# Tuning an antibody against TraB

The starting design is an antibody Fv that sits across helices of TraB, a conjugal transfer protein from Actinomycetes. All structures and binding changes described here are computational predictions, not experimental observations.

Target sequence: MSSDLVPRPAAAAPAPADGDNRYKAVQNKLRRLGTAMDDATLELESLRRSMQANATRTENVARDIENAGLDGTFVEVTNLVSVALGGAAVQVRRLYDAAQETADLTHETTSTHSQLYGALDDIRSGRREKTPRPGFFNR

Starting design: VH: QVQLVQSGAEVKKPGASVKVSCKASGYTFITYYMHWVRQAPGQGLEWMGRIMPYDGDTKYAPRLQDRVTMTRDTSTSTVYMELSSLRSEDTAVYYCARLNSTDRAYWGQGTTVTVSS VL: DVVMTQSPLSLPVTLGQPASISCKSSQSLLDYKYTNYLNWFQQRPGQSPRRLIYWGDERASGVPDRFSGSGSGTDFTLKISRVEAEDVGVYYCMQDLDDRLTFGQGTRLEIK

Co-folded model of the target and the binder:
């Protein structure tokens, strides 16, 4: 099973032993994705807070330089660094927002898959359908 | 299926404290800020503060900072808002809300706190 | 703190006609030229508030397309292209530029 045009290698066997196993595998992958996005959200928020704190500390340094009577050029450059750190914090916030939206969508997808596929799995369990299936599950 | 369920209505005397709970379900509790917003009768919305359940970090509205405390219990997925030294102007409906989303906001059902003699 | 000022505070409107609500902030909500941190909420009588718009102009999921947001920096507008009976309620702008949120005073929309 070689290589793969996409980064997902040989997880490729199209049919597990039965549909119940495939349903559970999809549910488990969705849960793992949701957890990964939740973890990413926490890391991005921690980074955003750190960058904002550093912007504030840099602003305080600029004030200390001014109060010490040092050249105004040092004050100006230090304030530019503070603004750059604030701008970086905004970019991290946008990533945080995107990660939260992805987590919400993943949880909604997990719920929809369970509602839709669980009903079909109940029907299959009562009837014992053949495994190869048409495009019935294509969405 | 996100749900925020708040504790029941409270009647308090001036000078007392009130503690309102908000139990979250349907999402990963620790990864989202929880906000508290109140609304006095016939008045607009007033933000009180927020807490990050992961680490308990809080920020409060300056008007309330010396009287409000927000805490959480991660084992029960519950946040708490305690307001001390109650005054008649603290009579309001108190909401918990998950607001820092790029999409739909989620609000609790509200908790009526009445402060009267 | 960022002060949010809405106008008008009372807005009687004939059914089927457009409505427009203004929100002004005491400082720019456009952070580093990227995002306007301005939201619009609707509160129907007896209900919790519902988000309509985020980022100044992005419609939240499930919000009808007759609602639109516009503006940037300090001046923002919520428009309803054709007011329906279900639109009765109070509309709030809210900024989330930093860790502290502030709401406008609210605009009560009523049918004439």
């Amino acid at each position: 099973m070689s290589s793969d045009l996409v980064p997902r290698p040989a997880a490729a066997a199209p049919a597990p032993a039965d549909g119940d196993n495939r349903y559970k595998a999809v549910q488990n992958k969705l849960r793992r994705l949701g957890t990964a996005m939740d973890d990413a959200t926490l890391e991005l928020e921690s980074l955003r807070r750190s960058m904002q704190a550093n912007a504030t500390r840099t602003e305080n340094v600029a004030r200390d330089i001014e109060n010490a009577g040092l050249d105004g050029t040092f004050v100006e450059v230090t304030n530019l660094v503070s603004v750059a750190l604030g701008g970086a914090a905004v970019q991290v916030r946008r990533l945080y927002d995107a990660a939260q939206e992805t987590a919400d969508l993943t949880h909604e997808t997990t719920s929809t898959h369970s509602q839709l596929y669980g009903a079909l799995d109940d029907i299959r369990s009562g009837r014992r359908e053949k495994t190869p299936r048409p495009g019935f599950f294509n969405r | 299926q996100v749900q925020l369920v708040q504790s029941g209505a409270e009647v308090k005397k001036p000078g007392a404290s009130v503690k309102v709970s908000c139990k979250a379900s349907g999402y990963t509790f620790i990864t989202y800020y929880m906000h508290w917003v109140r609304q006095a009768p016939g008045q607009g919305l007033e933000w009180m503060g927020r807490i990050m359940p992961y680490d308990g970090d809080t920020k409060y509205a300056p008007r309330l900072q010396d009287r409000v405390t927000m805490t959480r219990d991660t084992s029960t997925s519950t946040v708490y808002m305690e307001l001390s030294s109650l005054r008649s102007e603290d009579t309001a409906v108190y909401y918990c809300a998950r607001l820092n989303s790029t999409d739909r906001a989620y609000w609790g059902q509200g908790t009526t706190v009445t402060v009267s003699s | 703190d960022v002060v949010m000022t809405q106008s008008p505070l009372s807005l009687p409107v004939t059914l089927g006609q457009p409505a427009s609500i203004s929100c002004k902030s005491s400082q720019s909500l456009l952070d580093y030229k990227y995002t306007n941190y301005l939201n619009w909420f609707q509160q129907r009588p007896g209900q919790s508030p519902r988000r309509l718009i985020y980022w100044g102009d992005e419609r939240a999921s499930g919000v009808p397309d007759r609602f639109s947001g516009s503006g940037s920096g300090t001046d923002f507008t919520l428009k309803i292209s054709r007011v329906e009976a279900e639109d009765v309620g109070v509309y709030y702008c809210m900024q989330d530029l930093d860790d502290r949120l502030t709401f406008g005073q609210g605009t009560r929309l009523e049918i004439k």

Residues are numbered sequentially along each chain, not by an antibody numbering scheme.

Heavy-chain CDR-H1 and CDR-H2 lie along target D38, L42, E45 and R49, while CDR-H3 and part of CDR-H1 meet the largely acidic stretch of target D97, Q100, E101 and D104. Light-chain CDR-L1 rests around target V90, and CDR-L3 forms salt bridges with target R48 and R93. Each design below adds one mutation to the parent, meaning the best design so far, and is compared with it.

## 1. Heavy-chain N100S

Heavy-chain N100, in CDR-H3, only grazes target D97 and Q100. What does a smaller serine do here?

The mutation is predicted to leave binding about the same, so the parent stays. Serine brushes target Q100, and heavy-chain R104 gains a salt bridge to target D104. The asparagine probably contributes little that could be lost.

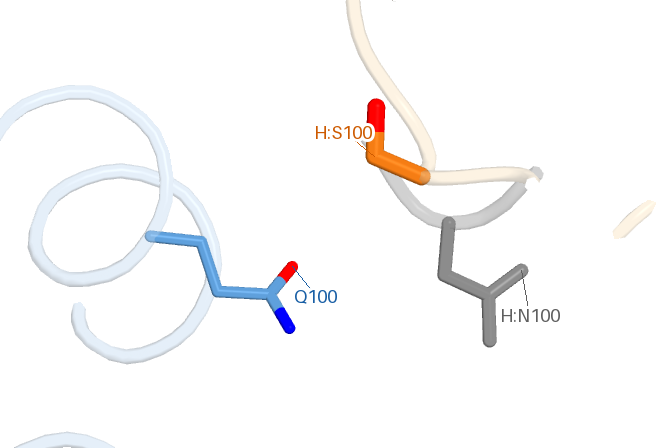
Heavy-chain N100S near target Q100, with the old side chain in gray, the new one in orange and the target in blue. The close-ups each come from a single predicted structure, whose polar contacts are dashed; the text goes by what most predictions agree on, which may be fewer bonds.

## 2. Light-chain D31T

In CDR-L1, light-chain D31 rests against target V90. How does an uncharged threonine compare?

Predicted binding hardly moves, and the parent is retained. Threonine also lies against target V90, and the salt bridge from heavy-chain R104 to target D104 appears again. The contact with valine seems not to depend on charge.

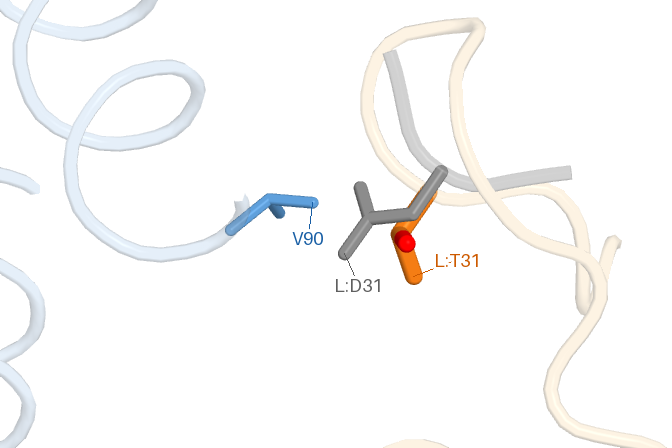
Light-chain D31T beside target V90.

## 3. Heavy-chain Y33D

Heavy-chain Y33, in CDR-H1, lies against target E45 and hydrogen-bonds to both it and target R49. What follows when it becomes aspartate?

This design is predicted to diminish binding greatly and is dropped. Its bound arrangement is too uncertain for new contacts to be described. A plausible explanation is that aspartate removes the ring's surface and reach while bringing a negative charge toward target E45.

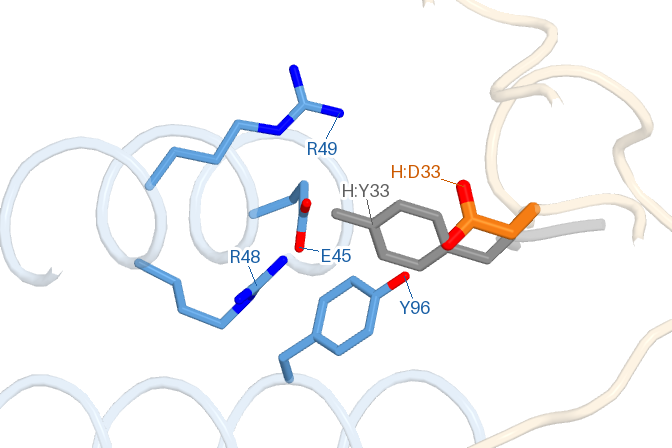
Heavy-chain Y33D with target E45, R48, R49 and Y96.

## 4. Heavy-chain T102S

Heavy-chain T102, in CDR-H3, touches target D97 and hydrogen-bonds to target E101. What is the effect of serine, which lacks its methyl group?

No appreciable change in binding is predicted, and the parent stands. Serine makes only faint contact with either acid, which suggests that the threonine's interactions add little overall.

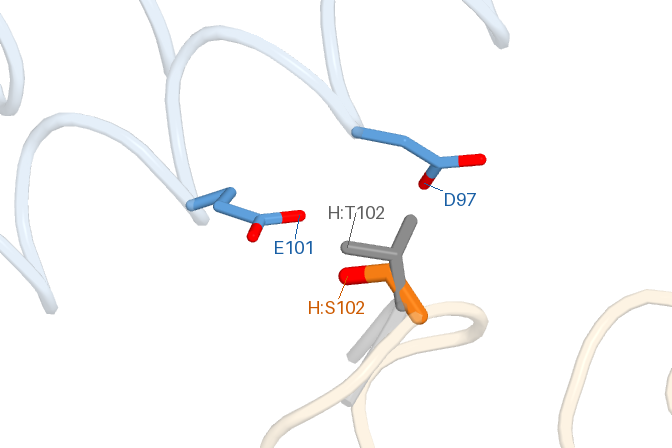
Heavy-chain T102S near target D97 and E101.

## 5. Light-chain Y32Q

The ring of light-chain Y32, in CDR-L1, covers target V83, G86, G87 and V90. How does the design fare with glutamine instead?

Binding is predicted to hold steady, and the mutation is not kept. Of that patch, glutamine touches only target V90. Elsewhere, hydrogen bonds form from heavy-chain S101 to target R93 and from light-chain Y37 to target D97, while heavy-chain T102 loses its packing against that aspartate. The gains may offset the losses.

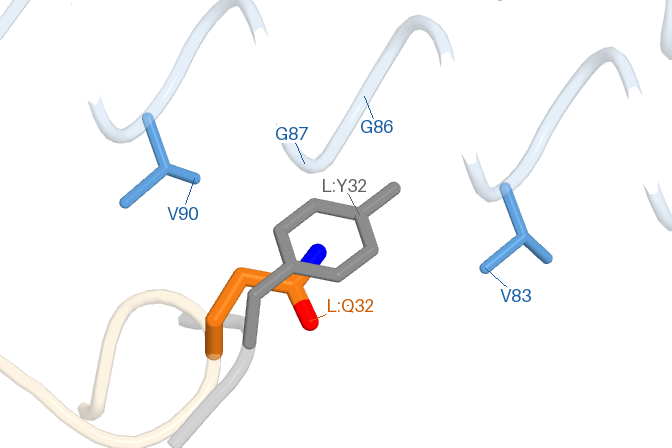
Light-chain Y32Q with target V83, G86, G87 and V90.

## 6. Heavy-chain Y54R

Heavy-chain Y54, in CDR-H2, leans on target L42. What happens with a long, positively charged arginine?

Arginine is predicted to diminish binding, so tyrosine stays. The new side chain still touches target L42, and the contacts alone do not explain the loss. Positive charge may be unwelcome in a loop that also faces target R49.

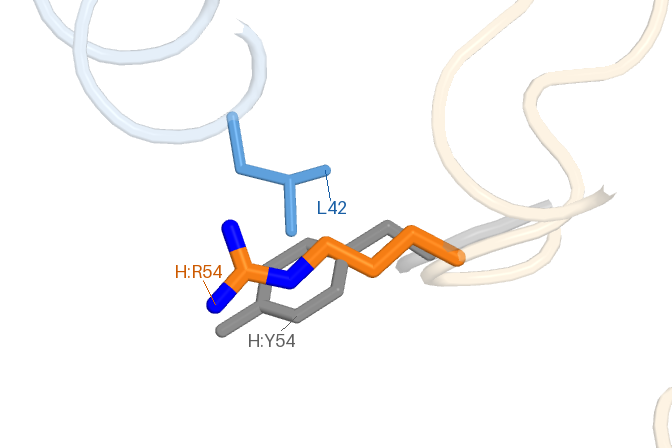
Heavy-chain Y54R beside target L42.

## 7. Heavy-chain Y32H

In CDR-H1, heavy-chain Y32 sits against target Q100 and hydrogen-bonds to target D104. What does histidine's smaller ring do?

The mutation is predicted to boost binding, and this design becomes the parent. Histidine stays against target Q100 and hydrogen-bonds to it in place of target D104, which gains a salt bridge with heavy-chain R104. A compact polar ring seems to suit this polar patch, even though light-chain D99 now comes close to the like-charged target E45.

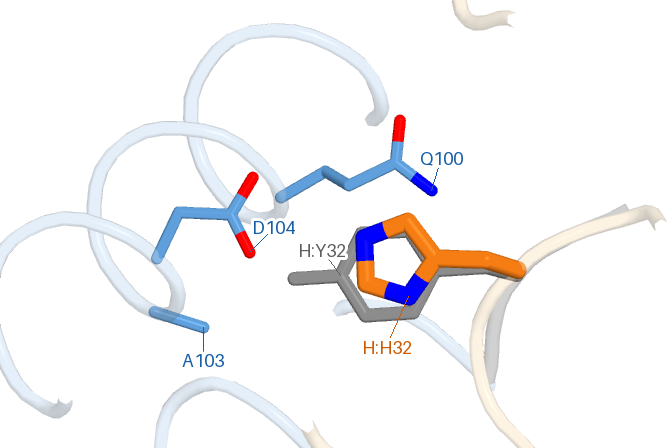
Heavy-chain Y32H with target Q100, A103 and D104.

## 8. Heavy-chain M52F

Heavy-chain M52, in CDR-H2, makes only glancing contact with target E45, R49 and Y96. How does phenylalanine compare?

Phenylalanine is predicted to boost binding and joins heavy-chain Y32H in the parent. Its ring settles against target L42 and E45. The broad, rigid side chain probably fills space that flexible methionine leaves open, covering the leucine and the nonpolar part of the glutamate.

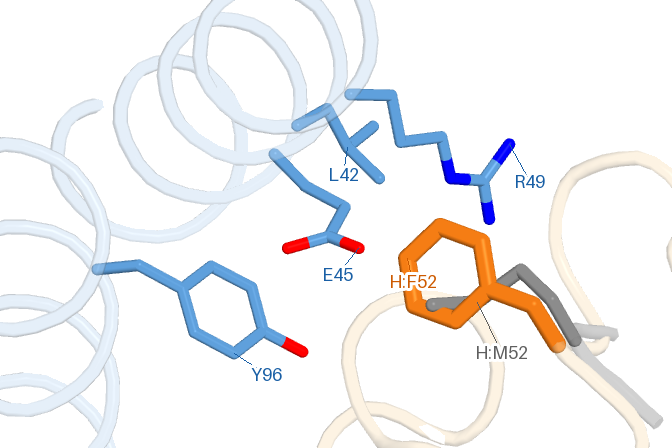
Heavy-chain M52F with target L42, E45, R49 and Y96.

## 9. Heavy-chain Y33W

Heavy-chain Y33 in CDR-H1 still rests on target E45, with hydrogen bonds to target E45 and R49. What comes of enlarging it to tryptophan?

The larger ring is predicted to boost binding and is carried forward. Tryptophan keeps both kinds of contact with target E45 and trades the hydrogen bond to target R49 for packing. Heavy-chain D57 gains a salt bridge to that arginine, and heavy-chain H32 gains a hydrogen bond to target D104.

There are apparent costs too. Heavy-chain R50 approaches the like-charged target R48, heavy-chain T102 loses its packing against target D97, and heavy-chain R104 loses a salt bridge to target E101. Wider aromatic coverage and the new polar contacts probably outweigh these.

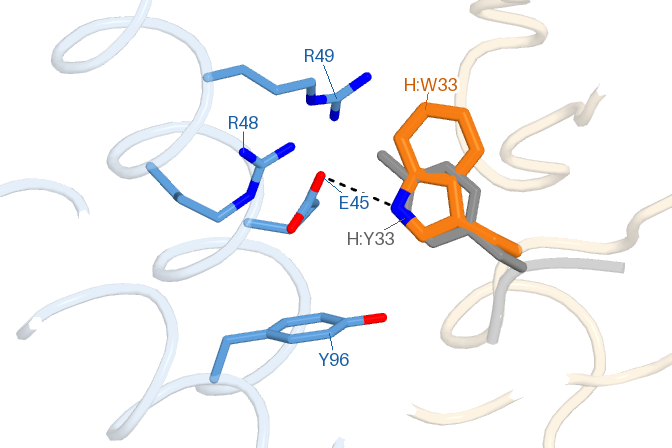
Heavy-chain Y33W with target E45, R48, R49 and Y96.

## 10. Heavy-chain F52I

Heavy-chain F52 in CDR-H2 lies against target L42 and E45. What happens with isoleucine, which is also nonpolar but branched?

It is predicted to diminish binding sharply, so phenylalanine stays. Isoleucine gives up both contacts and touches target R49 instead. In CDR-H1, heavy-chain T28, T31 and H32 lose hydrogen bonds to target H107, Y96 and D104, respectively. CDR-H3 gains packing against target D97 and D104 but brings heavy-chain D103 near the like-charged target E101. The ring's shape, beyond its nonpolar character, seems to help seat the neighboring loops.

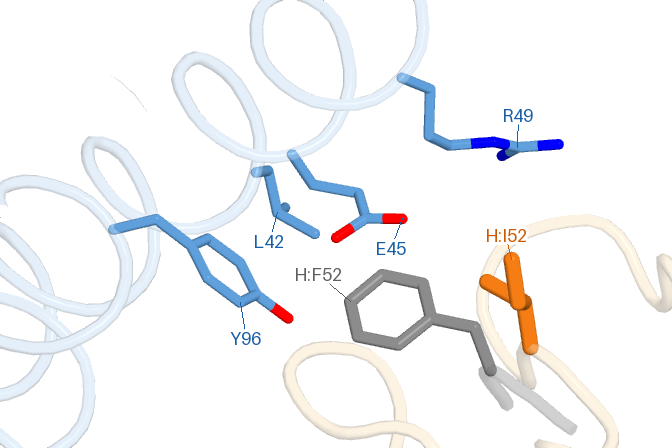
Heavy-chain F52I with target L42, E45, R49 and Y96.

## 11. Light-chain Y34Q

In the current parent, light-chain Y34 of CDR-L1 lies along target R94 and shares a backbone hydrogen bond with it. What does glutamine do here?

Predicted binding is essentially unchanged, and the parent is kept. Glutamine has no lasting contact with the target, so the tyrosine's interactions appear dispensable.

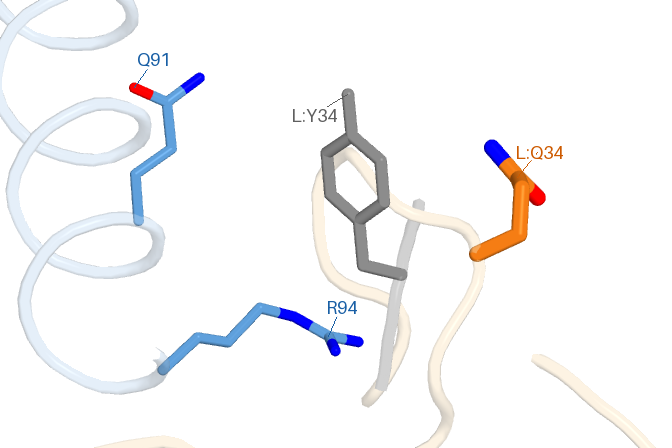
Light-chain Y34Q near target Q91 and R94.

## 12. Heavy-chain H32L

Heavy-chain H32, in CDR-H1, touches target Q100 and hydrogen-bonds to target D104. How does a nonpolar leucine fare?

This design is predicted to diminish binding and is set aside. Leucine still meets target Q100, but its side chain cannot hydrogen-bond to target D104. The backbone hydrogen bond between heavy-chain T31 and target Q100 also goes, although heavy-chain F52 gains contact with target R49. Since tyrosine and histidine both form hydrogen bonds here, the position probably needs polarity as well as bulk.

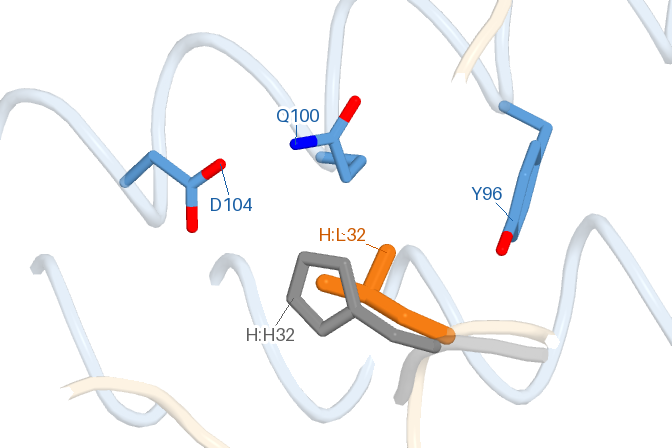
Heavy-chain H32L with target Y96, Q100 and D104.

## 13. Heavy-chain Y54L

Heavy-chain Y54 in CDR-H2 remains against target L42. What results from placing a leucine opposite that leucine?

The swap is predicted to diminish binding, and the parent stands. Contact with target L42 persists, and heavy-chain F52 adds contact with target R49, so no lost interaction accounts for the result. A nonpolar match alone is apparently not enough.

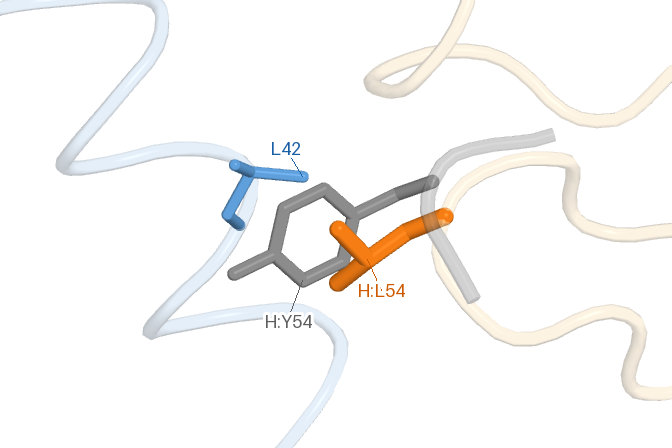
Heavy-chain Y54L beside target L42.

## 14. Heavy-chain Y54D

What if the same heavy-chain Y54, resting on target L42, becomes a short, negatively charged aspartate?

Binding is predicted to stay level, and tyrosine is retained. Aspartate also touches target L42, while heavy-chain S101 loses its hydrogen bond to target R93. A ring thus seems optional. Tyrosine and aspartate both offer a side-chain oxygen that arginine and leucine lack, but no contact shows that this is the cause.

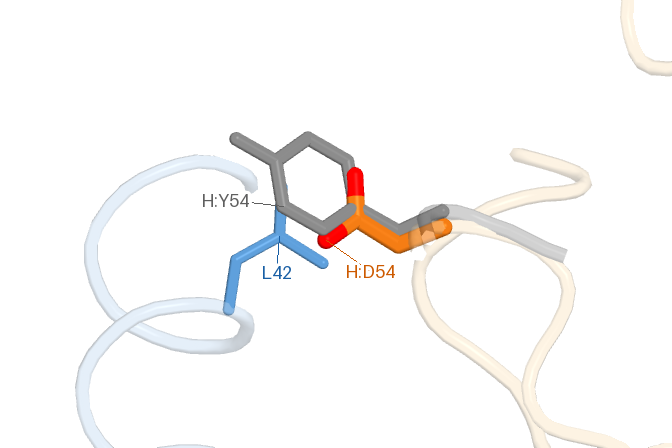
Heavy-chain Y54D beside target L42.

## 15. Heavy-chain F52Y

Heavy-chain F52 presses its ring against target L42 and E45 from CDR-H2. What does adding a hydroxyl do?

The design is predicted to bind about as well as the parent, which stays. Tyrosine preserves both contacts. Heavy-chain I30 gains contact with target L42, and the hydrogen bond from heavy-chain S101 to target R93 is lost. Set beside methionine and isoleucine, this result points to the aromatic ring as the useful feature.

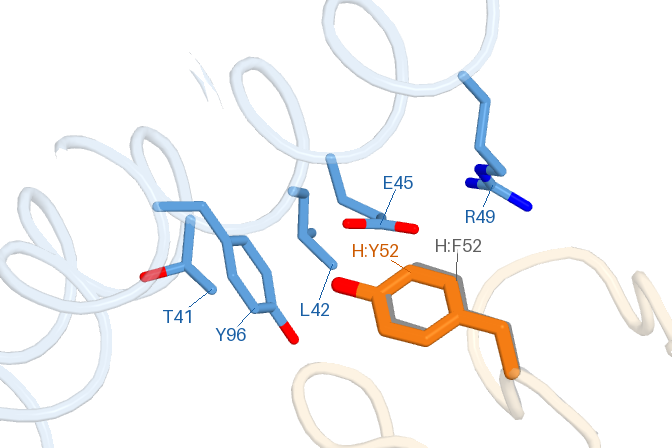
Heavy-chain F52Y with target T41, L42, E45, R49 and Y96.

## 16. Light-chain L97M

Light-chain L97, in CDR-L3, makes a backbone hydrogen bond with target R93. How does methionine compare?

Little difference in binding is predicted, so leucine remains. The bond survives, and heavy-chain H32 gains a hydrogen bond to target Q100. A contact made through the backbone is likely to be fairly indifferent to a similar side chain.

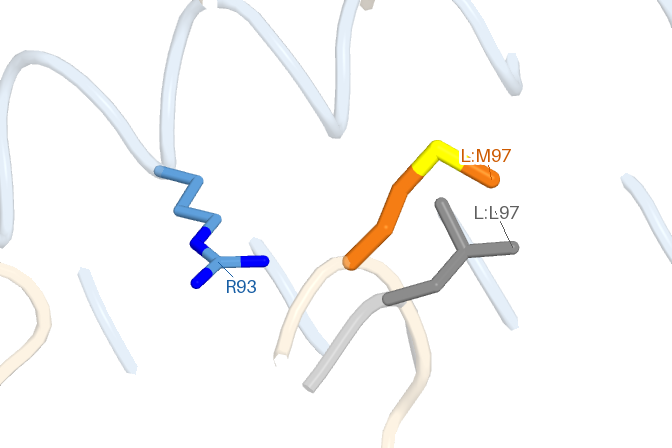
Light-chain L97M near target R93.

## 17. Light-chain Y32F

Light-chain Y32 in CDR-L1 now lies over target G87 and V90. What follows from removing its hydroxyl?

The mutation is predicted to leave binding much as it is and is not adopted. Phenylalanine covers the same residues, though heavy-chain S101 loses its hydrogen bond to target R93. The hydroxyl seems to add little on this nonpolar patch.

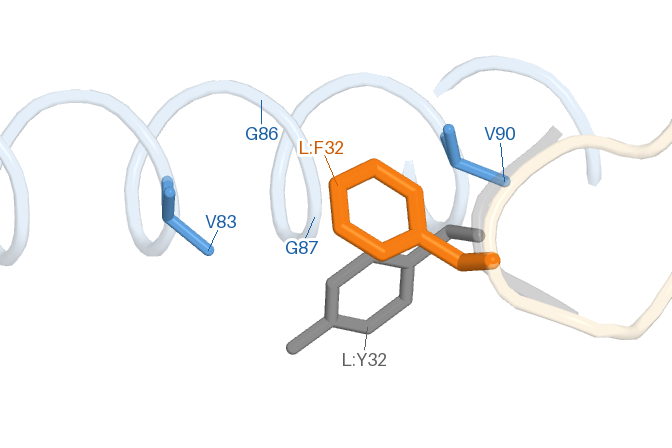
Light-chain Y32F with target V83, G86, G87 and V90.

## The best design and what TraB favors

Design 9, carrying heavy-chain Y32H/Y33W/M52F, is the best overall. Together these mutations are predicted to boost binding greatly over the start, and the interface is modelled with confidence.

Final design: VH: QVQLVQSGAEVKKPGASVKVSCKASGYTFITHWMHWVRQAPGQGLEWMGRIFPYDGDTKYAPRLQDRVTMTRDTSTSTVYMELSSLRSEDTAVYYCARLNSTDRAYWGQGTTVTVSS VL: DVVMTQSPLSLPVTLGQPASISCKSSQSLLDYKYTNYLNWFQQRPGQSPRRLIYWGDERASGVPDRFSGSGSGTDFTLKISRVEAEDVGVYYCMQDLDDRLTFGQGTRLEIK

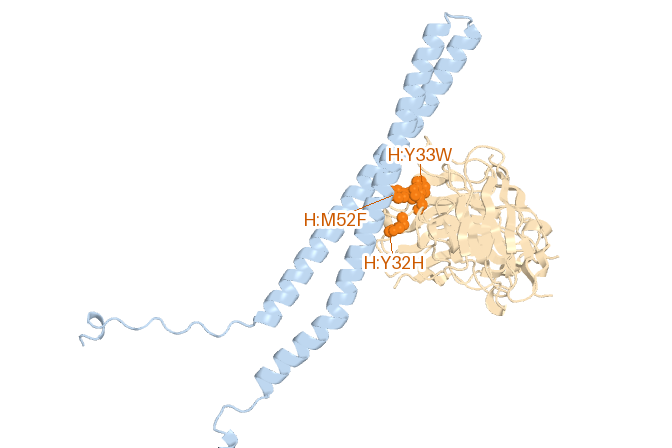
The final complex, with the target in pale blue, the binder in pale orange and the side chains that differ from the start as orange spheres.

The predictions favor aromatic side chains against target L42, E45 and R49: tryptophan at heavy-chain 33, and phenylalanine or tyrosine at heavy-chain 52. At heavy-chain 32 they favor histidine, a compact ring that can hydrogen-bond beside target Q100 and D104. Salt bridges surround this core, from heavy-chain D55 and D57 to target R49, heavy-chain R98 and R104 to target D104 and E108, and light-chain D96 and D99 to target R93 and R48, though no mutation tests them directly.

The mutations tried at light-chain 31, 32, 34 and 97 and at heavy-chain 100 and 102 make little predicted difference, and heavy-chain 54 accepts tyrosine or aspartate. The predictions disfavor leucine at heavy-chain 32, arginine or leucine at heavy-chain 54 and, most strongly, aspartate at heavy-chain 33 or isoleucine at heavy-chain 52.